Q: The target is an AsnC family transcriptional regulator from Pseudomonas: MRKLERRGVIRGYGAIIDQHKVAPGVSLLVLAALSNQSGRAAQKAFEATLHNCPEVHECQLISGHFDYSLRLHCRDMEHYRLLSERWMNDDTLHIDKLVAHPVLAEVKTMAR

The starting antibody Fv, with heavy (HC) and light (LC) chains each numbered sequentially, is: VH: QITLKESGPTLVKPTQTLTLTCTVSGFSLTSYAVHWIRQPPGKALEWLGVIYVKGSTNYNAAFMSRLTITKDNSKNQVVLTMNNMDPVDTATYYCARLLSSLWILDYWGQGTLVTVSS VL: DIQMTQSPSSLSASVGDRVTITCKASQDIYNWLAWYQQKPGKAPKLLIYDGTKRYTGVPDRFSGSGYGTDFTFTISSLQPEDIATYFCQQYLKSPWTFGQGTKLEIK

The two are predicted to dock like this:
């Protein structure tokens, strides 16, 4: 453990937390596709919007038919609906598609 | 330097149509939505509506029957038109820029007072 | 429409005092609330967004707290230049609505 910390392999320690016991709400996996015509400026605008959005807990750029995978925590599905409407109505983000999957259970997870 | 400036008549008679122009500088109307808000003397601000980057609009239902917002991107102008003015419409009218990454109004014009009276 | 109720409507305080203004929404607005400062004859200036976050260039003495329906705006140490009217605003749903304002004066 100490040798891995000194090498920077272990960057820290954290608790595994049940978000529903700490904060009531719903966790979602959201897949986002940007328009093919959007270019790098739209990607930077989208990423900046996500960085400033406290509901977004994780965001990865991915390959395939979608460009981003997001983990969200919202108070309820109405909260998510209003948030996603705000994103879809923002023409500067050039979002083509959002697909949301409420997380039903955490079957296996990594310590953070 | 980011600025917005409202211009138009300061006195309007009841039943007339108000036309106000918001001239913007330091940013493009192809990148930012613009909102219209008014403030009656001594009262709370009232949101009137928004014109989005692609030209779609959303209006406060209380005003939508007589309210139109349009824009000309090449002239850097957003235009508010409000029909059938009444003395209760006396207010300072503001335009403001939407910063969409935060979904907030980050820059406001100085406002123009419009008085509606005989 | 979502009603925003501010308290108090006016207050007087001395330079250096801690000032607190509250805002209550008629329904859950999550953290989608902003605070503005408006000086006489001037447009509102954004201070706080997302209920708690200071906008760029806003001094550290200004802060916000709350989530859901009950929100608080605080000036930790009042300065002479802070004389203004302060407004809360929700941006969850159209129409966007504002509190009636709190007029802040120096004793």
């Amino acid at each position: 453990m100490r040798k891995l910390e000194r090498r920077g392999v272990i960057r820290g320690y954290g608790a595994i937390i049940d978000q529903h016991k700490v904060a009531p709400g719903v966790s979602l996996l959201v897949l986002a596709a940007l328009s093919n015509q959007s270019g790098r400026a739209a990607q930077k605008a989208f990423e900046a919007t996500l960085h400033n959005c406290p509901e977004v807990h994780e965001c990865q750029l991915i390959s395939g038919h979608f460009d981003y995978s997001l983990r969200l925590h919202c108070r309820d599905m109405e909260h998510y609906r209003l948030l996603s409407e705000r994103w879809m109505n923002d023409d500067t983000l050039h979002i083509d598609k959002l697909v949301a999957h409420p997380v039903l259970a955490e079957v296996k997870t990594m310590a953070r | 330097q980011i600025t917005l400036k409202e211009s138009g008549p300061t006195l309007v008679k009841p039943t007339q149509t108000l036309t106000l122009t918001c001239t913007v500088s330091g940013f493009s109307l192809t990148s930012y939505a613009v909102h219209w808000i008014r403030q009656p003397p001594g009262k709370a601000l009232e949101w009137l509506g928004v014109i989005y980057v692609k030209g779609s609009t959303n209006y406060n239902a209380a005003f939508m029957s007589r309210l139109t917002i349009t824009k000309d991107n090449s002239k850097n102008q957003v235009v508010l038109t409000m029909n059938n003015m009444d003395p209760v419409d006396t207010a300072t009218y503001y335009c403001a820029r939407l910063l969409s990454s935060l979904w907030i109004l980050d820059y406001w014009g100085q406002g123009t007072l419009v008085t509606v009276s005989s | 429409d979502i009603q925003m109720t501010q308290s108090p409507s006016s207050l007087s305080a001395s330079v250096g005092d801690r000032v607190t203004i509250t805002c209550k929404a008629s329904q859950d607005i999550y953290n989608w609330l902003a605070w503005y400062q408006q000086k006489p004859g001037k447009a509102p200036k954004l201070l706080i967004y997302d209920g708690t976050k200071r906008y760029t260039g806003v001094p550290d003495r200004f802060s916000g707290s709350g989530y859901g329906t009950d929100f608080t705006f605080t000036i930790s140490s009042l300065q002479p230049e802070d004389i203004a009217t302060y407004f809360c605003q929700q941006y969850l749903k159209s129409p966007w609505t504002f509190g009636q304002g709190t007029k802040l004066e120096i004793k």

A: The structures and binding effects that follow, however plausible, are computed rather than measured.

Q: HC Ser31 only grazes target Thr92. Could HC S31N boost binding?

A: No, predicted binding stays level. The asparagine also just brushes Thr92, and new contacts from HC Val53 to target Asp91 and HC Ser101 to target Thr49 bring no evident benefit. The starting design remains the current lead.

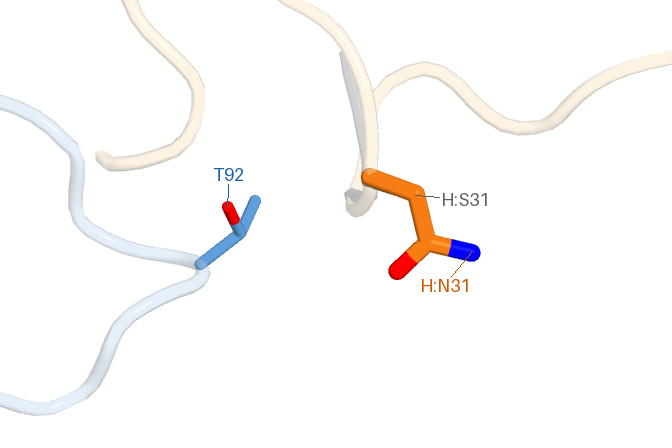
HC S31N beside target Thr92, with the old side chain gray, the new one orange and target residues blue. The close-ups each come from a single predicted structure, whose polar contacts are dashed; the text goes by what most predictions agree on, which may be fewer bonds.

Q: HC Trp103 rests against target Arg86 and Asp90, while LC Tyr30 contacts target Arg75 and His79 and hydrogen-bonds to Asp76. What would you anticipate from HC W103Q/LC Y30S?

A: A large predicted decline, so the pair is dropped. No reliable bound arrangement emerges. Losing two aromatic rings probably removes important contact surface, but this step cannot divide the blame.

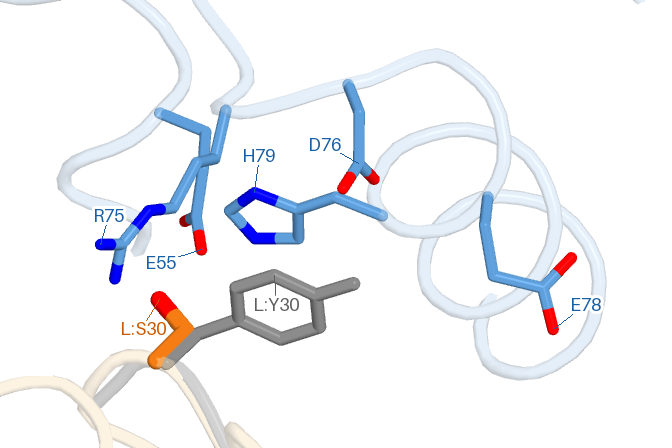
LC Y30S overlaid on the earlier pose, near target Arg75, Asp76 and His79.

Q: HC Lys54 lies against target Asp91 and makes a backbone hydrogen bond to it; LC Tyr55 has no lasting target contact. Is binding impaired by HC K54S/LC Y55F?

A: No, it is predicted to be preserved, though neither edit is kept. The serine retains the backbone bond and adds another hydrogen bond to Asp91, perhaps offsetting the lost packing. The phenylalanine stays uninvolved.

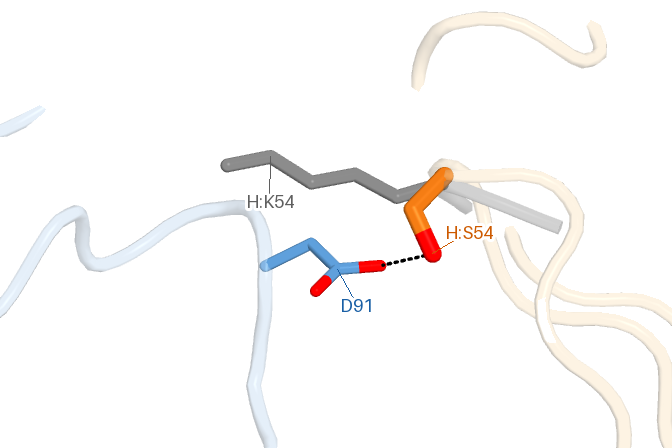
HC K54S beside target Asp91.

Q: LC Leu92 sits against target Leu82. Could LC L92A strengthen binding?

A: Yes, the predicted gain is large, and this becomes the current lead. The alanine hardly reaches Leu82, but LC Trp32 now meets target His79, and LC Tyr91 makes a backbone hydrogen bond to target Arg86. The leucine may have crowded its neighbors away from this helix.

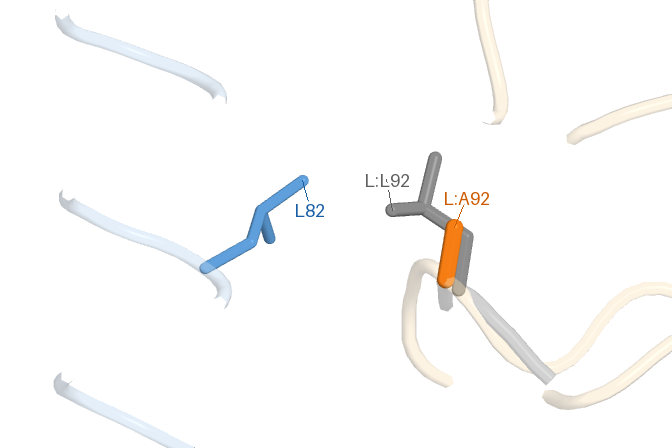
LC L92A beside target Leu82.

Q: HC Tyr52 leans on target Asn89. What do you expect from HC Y52F?

A: Essentially no predicted change, so tyrosine stays. Phenylalanine makes the same contact, suggesting that the hydroxyl adds little.

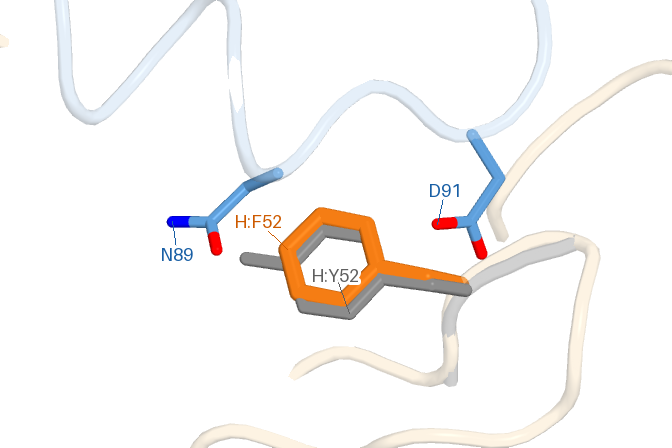
HC Y52F near target Asn89 and Asp91.

Q: HC Ser56 has no stable target contact, and HC Trp103 meets target Arg86 and Asp90. Does HC S56R/W103Y impair binding?

A: Not at all; modelled binding improves, and both edits enter the current lead. The arginine hydrogen-bonds to target Asn89, including its backbone, while the tyrosine keeps only the Arg86 contact. HC Ser101 gains a backbone hydrogen bond to target Asn52, and LC Tyr91 loses its bond to target Arg86. Arginine's reach may help, but neither edit is tested alone.

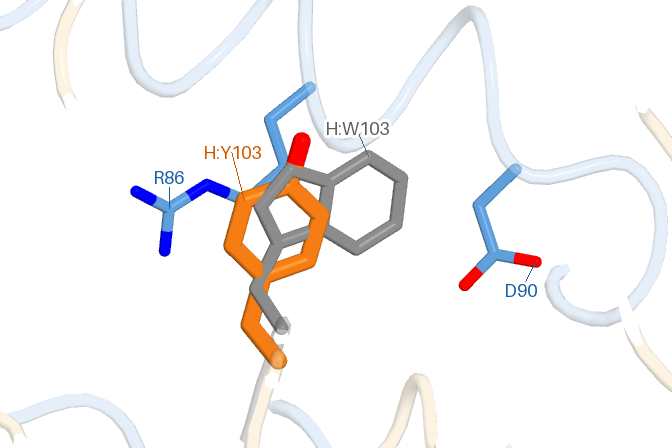
HC W103Y near target Arg86 and Asp90.

Q: HC Ser101 now has that backbone bond to target Asn52. Could HC S101Y boost binding?

A: No, computed binding holds level, and serine stays. The ring lies against target Thr49 and Asn52 without the hydrogen bond, plausibly an even trade.

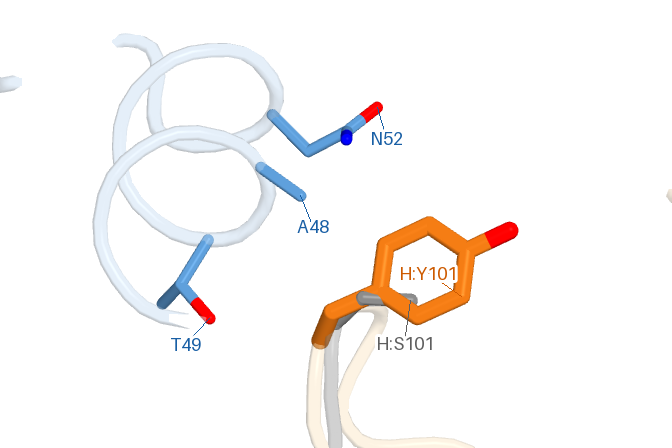
HC S101Y near target Ala48, Thr49 and Asn52.

Q: HC Ala33 makes no consistent target contact. What would HC A33I do?

A: It improves predicted binding and joins the current lead. Isoleucine reaches target Asp90 and Thr92. HC Tyr52 also gains contact with target Asp90, while HC Val53 adds a backbone hydrogen bond to target Asp91 and meets Thr92. The branched side chain probably fills a gap beside this target loop.

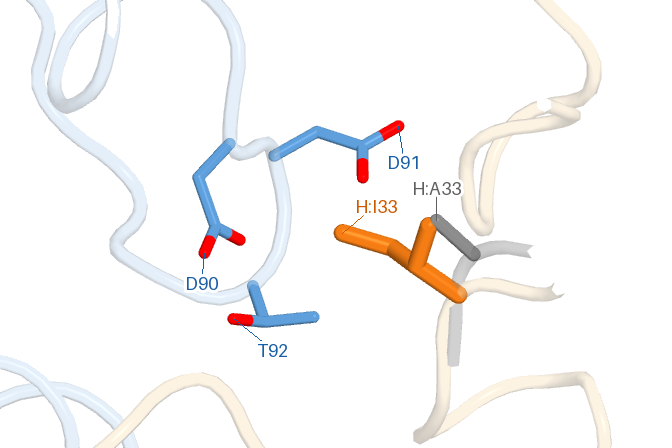
HC A33I near target Asp90, Asp91 and Thr92.

Q: HC Tyr52 contacts target Asn89 and Asp90, and HC Arg56 touches Asn89 and hydrogen-bonds to its backbone. Is binding impaired by HC Y52K/R56Q?

A: No, it is expected to hold, leaving the current lead unchanged. The glutamine disengages, but the lysine bonds to the target Asn89 backbone and lies along Asn89 and Asp91, possibly taking over the arginine's role.

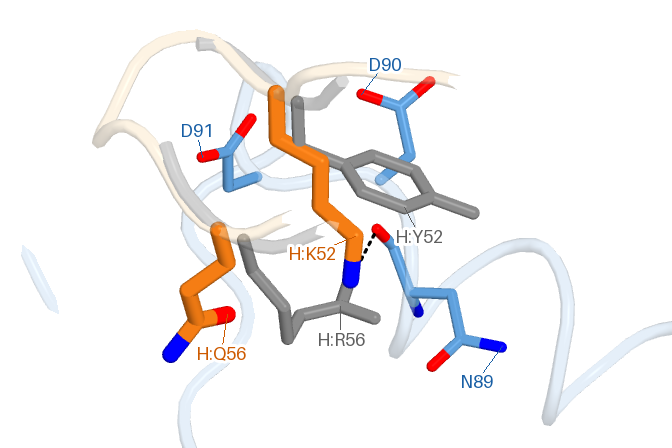
HC Y52K/R56Q near target Asn89, Asp90 and Asp91.

Q: LC Asp28 forms a salt bridge with target Arg75 but sits near the similarly charged target Asp76. Could LC D28W improve binding?

A: No, predicted binding stays level, and aspartate remains. Tryptophan rests on Arg75, which loses its contact with LC Tyr67. New packing and reduced repulsion may balance the losses.

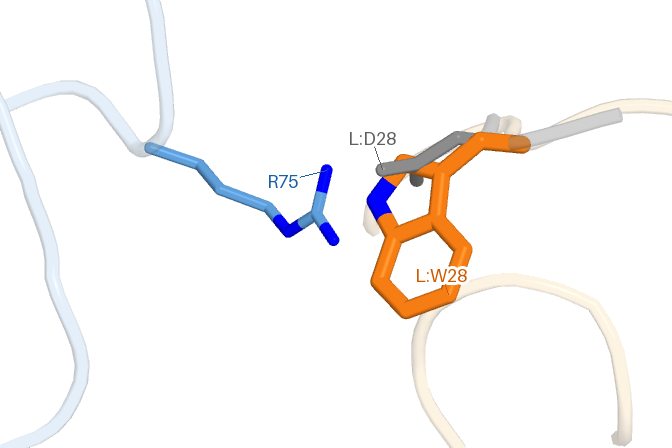
LC D28W beside target Arg75.

Q: LC Tyr91 now only brushes target Arg86. What do you anticipate from LC Y91L?

A: Essentially no change in modelled binding, so it is not kept. Leucine is just as marginal a contact. HC Ser100 loses a backbone hydrogen bond to target Thr49, apparently at little cost.

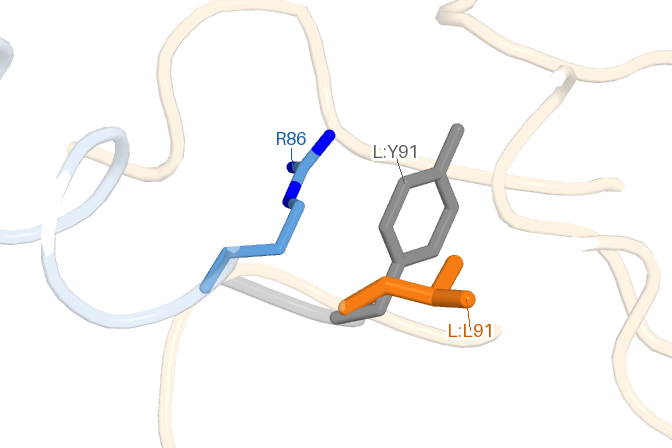
LC Y91L beside target Arg86.

Q: HC Leu102 contacts target Asn52, and HC Tyr103 contacts target Arg86. Does HC L102M/Y103L impair binding?

A: Yes, predicted binding falls, and the pair is dropped. Methionine scarcely reaches Asn52, while the new leucine still meets Arg86. HC Ser100 loses its bond to target Thr49, and LC Tyr91 regains its bond to target Arg86. A ring may suit arginine's flat, charged group better than leucine does, but either edit could be responsible.

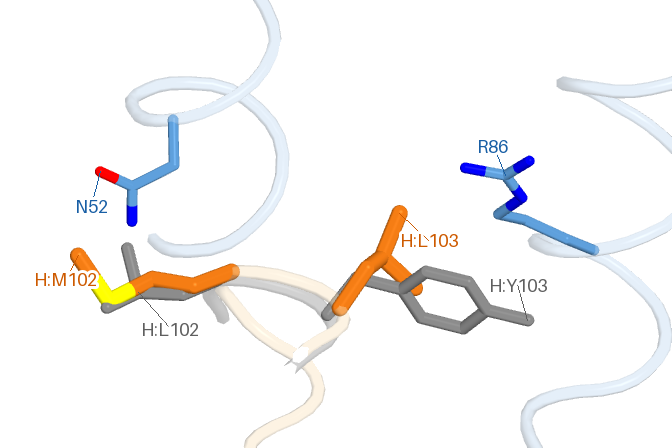
HC L102M/Y103L near target Asn52 and Arg86.

Q: LC Asp28 still pairs with target Arg75, close to target Asp76. Could LC D28Y boost binding?

A: No, the prediction is level, so aspartate stays. Tyrosine lies against Arg75 and hydrogen-bonds to it, perhaps replacing the salt bridge's contribution. Packing is lost between LC Tyr67 and target Arg75, and between HC Arg56 and target Asn89.

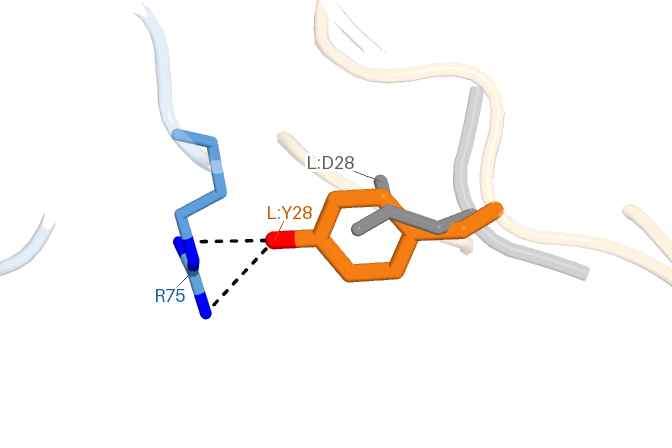
LC D28Y beside target Arg75.

Q: HC Ser101 touches target Ala48 and has its backbone bond to target Asn52. What would you expect of HC S101E?

A: Essentially no predicted change, and serine is retained. Glutamate keeps only the Ala48 contact. As with tyrosine here, the hydrogen bond seems dispensable.

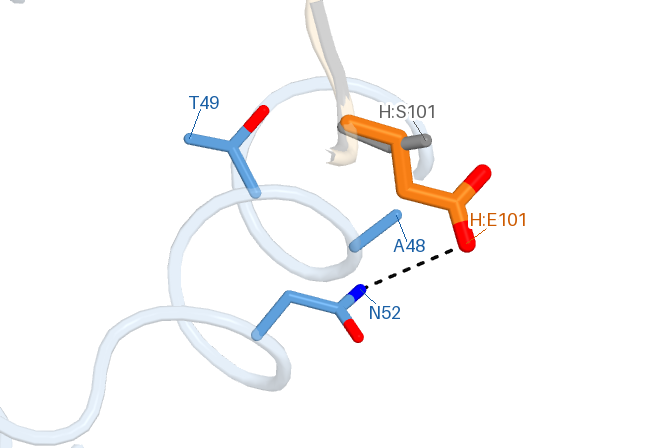
HC S101E near target Ala48, Thr49 and Asn52.

Q: HC Val53 nestles against target Asp91 and Thr92, with a backbone bond to Asp91. Is binding impaired by HC V53I?

A: No, computed binding is preserved, and valine stays. Isoleucine makes the same contacts, although HC Lys54 no longer rests against target Asp91. The extra carbon appears to offer nothing.

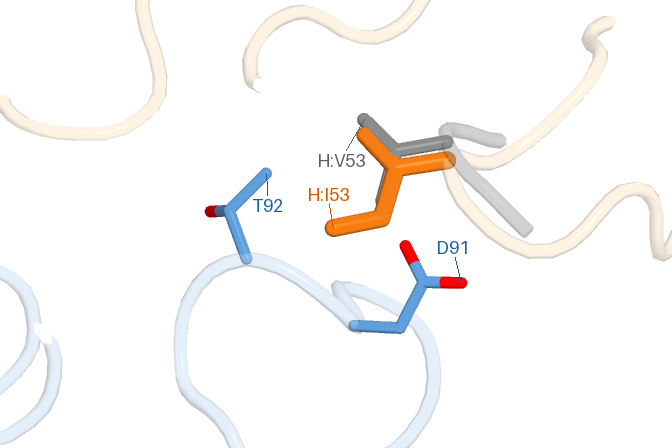
HC V53I near target Asp91 and Thr92.

Q: HC Arg56 touches target Asn89 and bonds to its backbone. Could HC R56K strengthen binding?

A: No, predicted binding stays level, and arginine remains. Lysine only skims Asn89, which suggests that the arginine's hydrogen bond is not essential in the current lead.

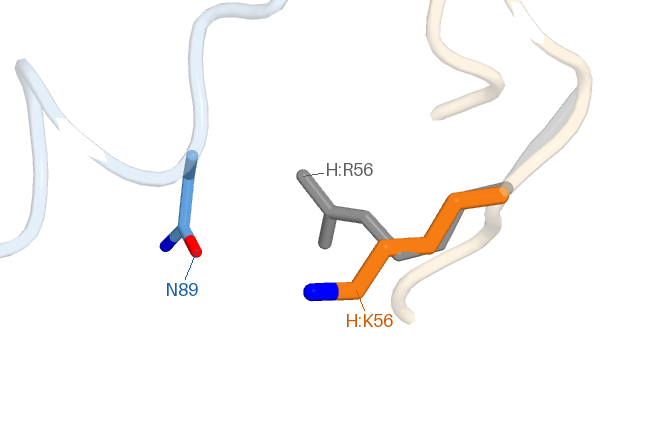
HC R56K beside target Asn89.

Q: LC Tyr30 contacts target Arg75, Asp76 and His79, hydrogen-bonding to Asp76 and the His79 backbone. What do you anticipate from LC Y30K?

A: A large predicted decline, so tyrosine stays. The variant cannot be placed reliably on the target, leaving its contacts unknown. A flexible lysine probably cannot reproduce the ring's packing and hydrogen bonds, even with an acidic partner nearby.

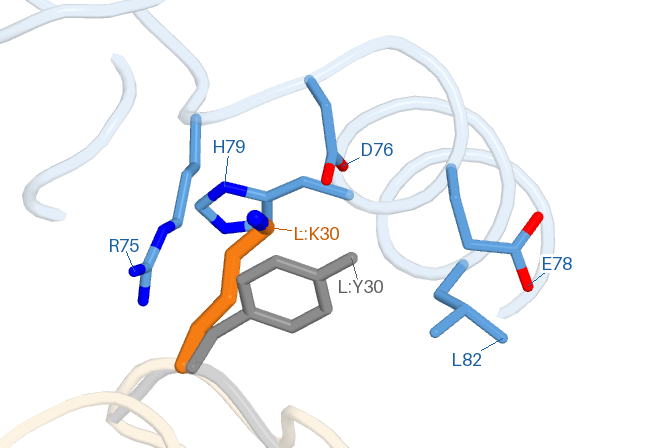
LC Y30K overlaid on the earlier pose, near target Arg75, Asp76 and His79.

Q: LC Tyr30 has those same contacts, while LC Lys53 grazes target Asn52 and Pro54. Does LC Y30T/K53Q impair binding?

A: Yes, modelled binding weakens, and neither edit is kept. Threonine retains only the packing against target His79, and glutamine has no lasting contact. LC Asp28 is no longer close to target Asp76. Losing the tyrosine is a plausible cause, consistent with its other replacements, though this step does not isolate it.

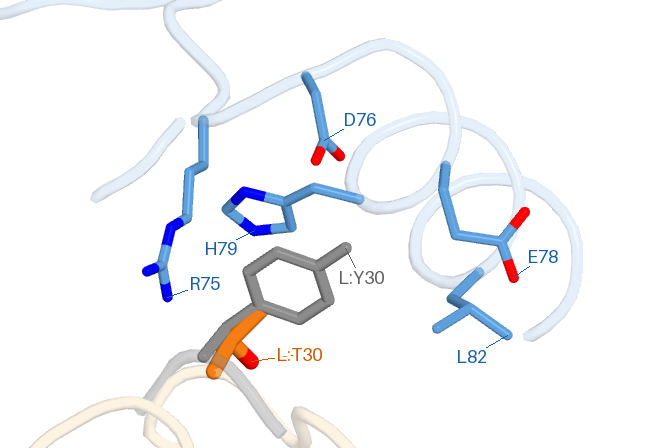
LC Y30T near target Arg75, Asp76 and His79.

Q: Which design ranks best overall?

A: The one carrying HC A33I/S56R/W103Y and LC L92A. Its interface is confidently modelled, and it is predicted to bind far better than the start: VH: QITLKESGPTLVKPTQTLTLTCTVSGFSLTSYIVHWIRQPPGKALEWLGVIYVKGRTNYNAAFMSRLTITKDNSKNQVVLTMNNMDPVDTATYYCARLLSSLYILDYWGQGTLVTVSS VL: DIQMTQSPSSLSASVGDRVTITCKASQDIYNWLAWYQQKPGKAPKLLIYDGTKRYTGVPDRFSGSGYGTDFTFTISSLQPEDIATYFCQQYAKSPWTFGQGTKLEIK

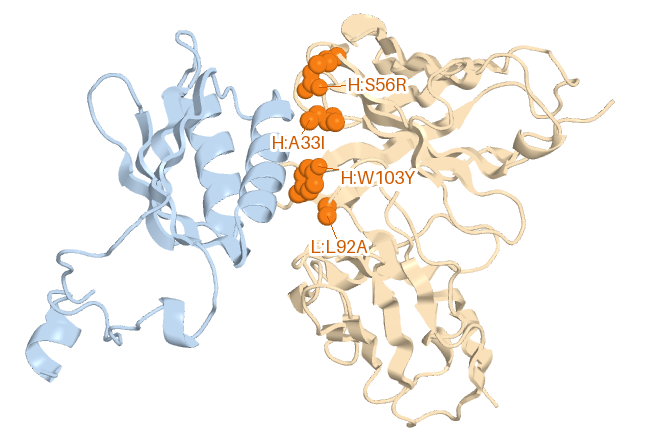
The whole final complex, with the target pale blue, the binder pale orange and side chains that differ from the start as orange spheres.

Q: What does this target want from a binder?

A: On the light chain, the predictions favor tyrosine at LC 30, supplying a ring and hydrogen bonds to the patch of target Arg75, Asp76 and His79. They also favor a small alanine at LC 92, near where LC Trp32 covers the target helix at His79, Leu82, Leu83 and Arg86.

On the heavy chain, they favor isoleucine's bulk at HC 33 against target Asp90 and Thr92, a loop also held by hydrogen bonds from HC Val53, Lys54 and Ser100. HC Leu102 and an aromatic HC Tyr103 suit target Asn52 and Arg86. That tyrosine's gain comes jointly with HC Arg56, where lysine does about as well.

HC 31, 52, 53, 54 and 101 and LC 28, 55 and 91 tolerate the replacements tried without predicted gain. The predictions argue against replacing LC Tyr30, keeping a bulky leucine at LC 92, or exchanging HC Leu102 and the HC 103 ring together.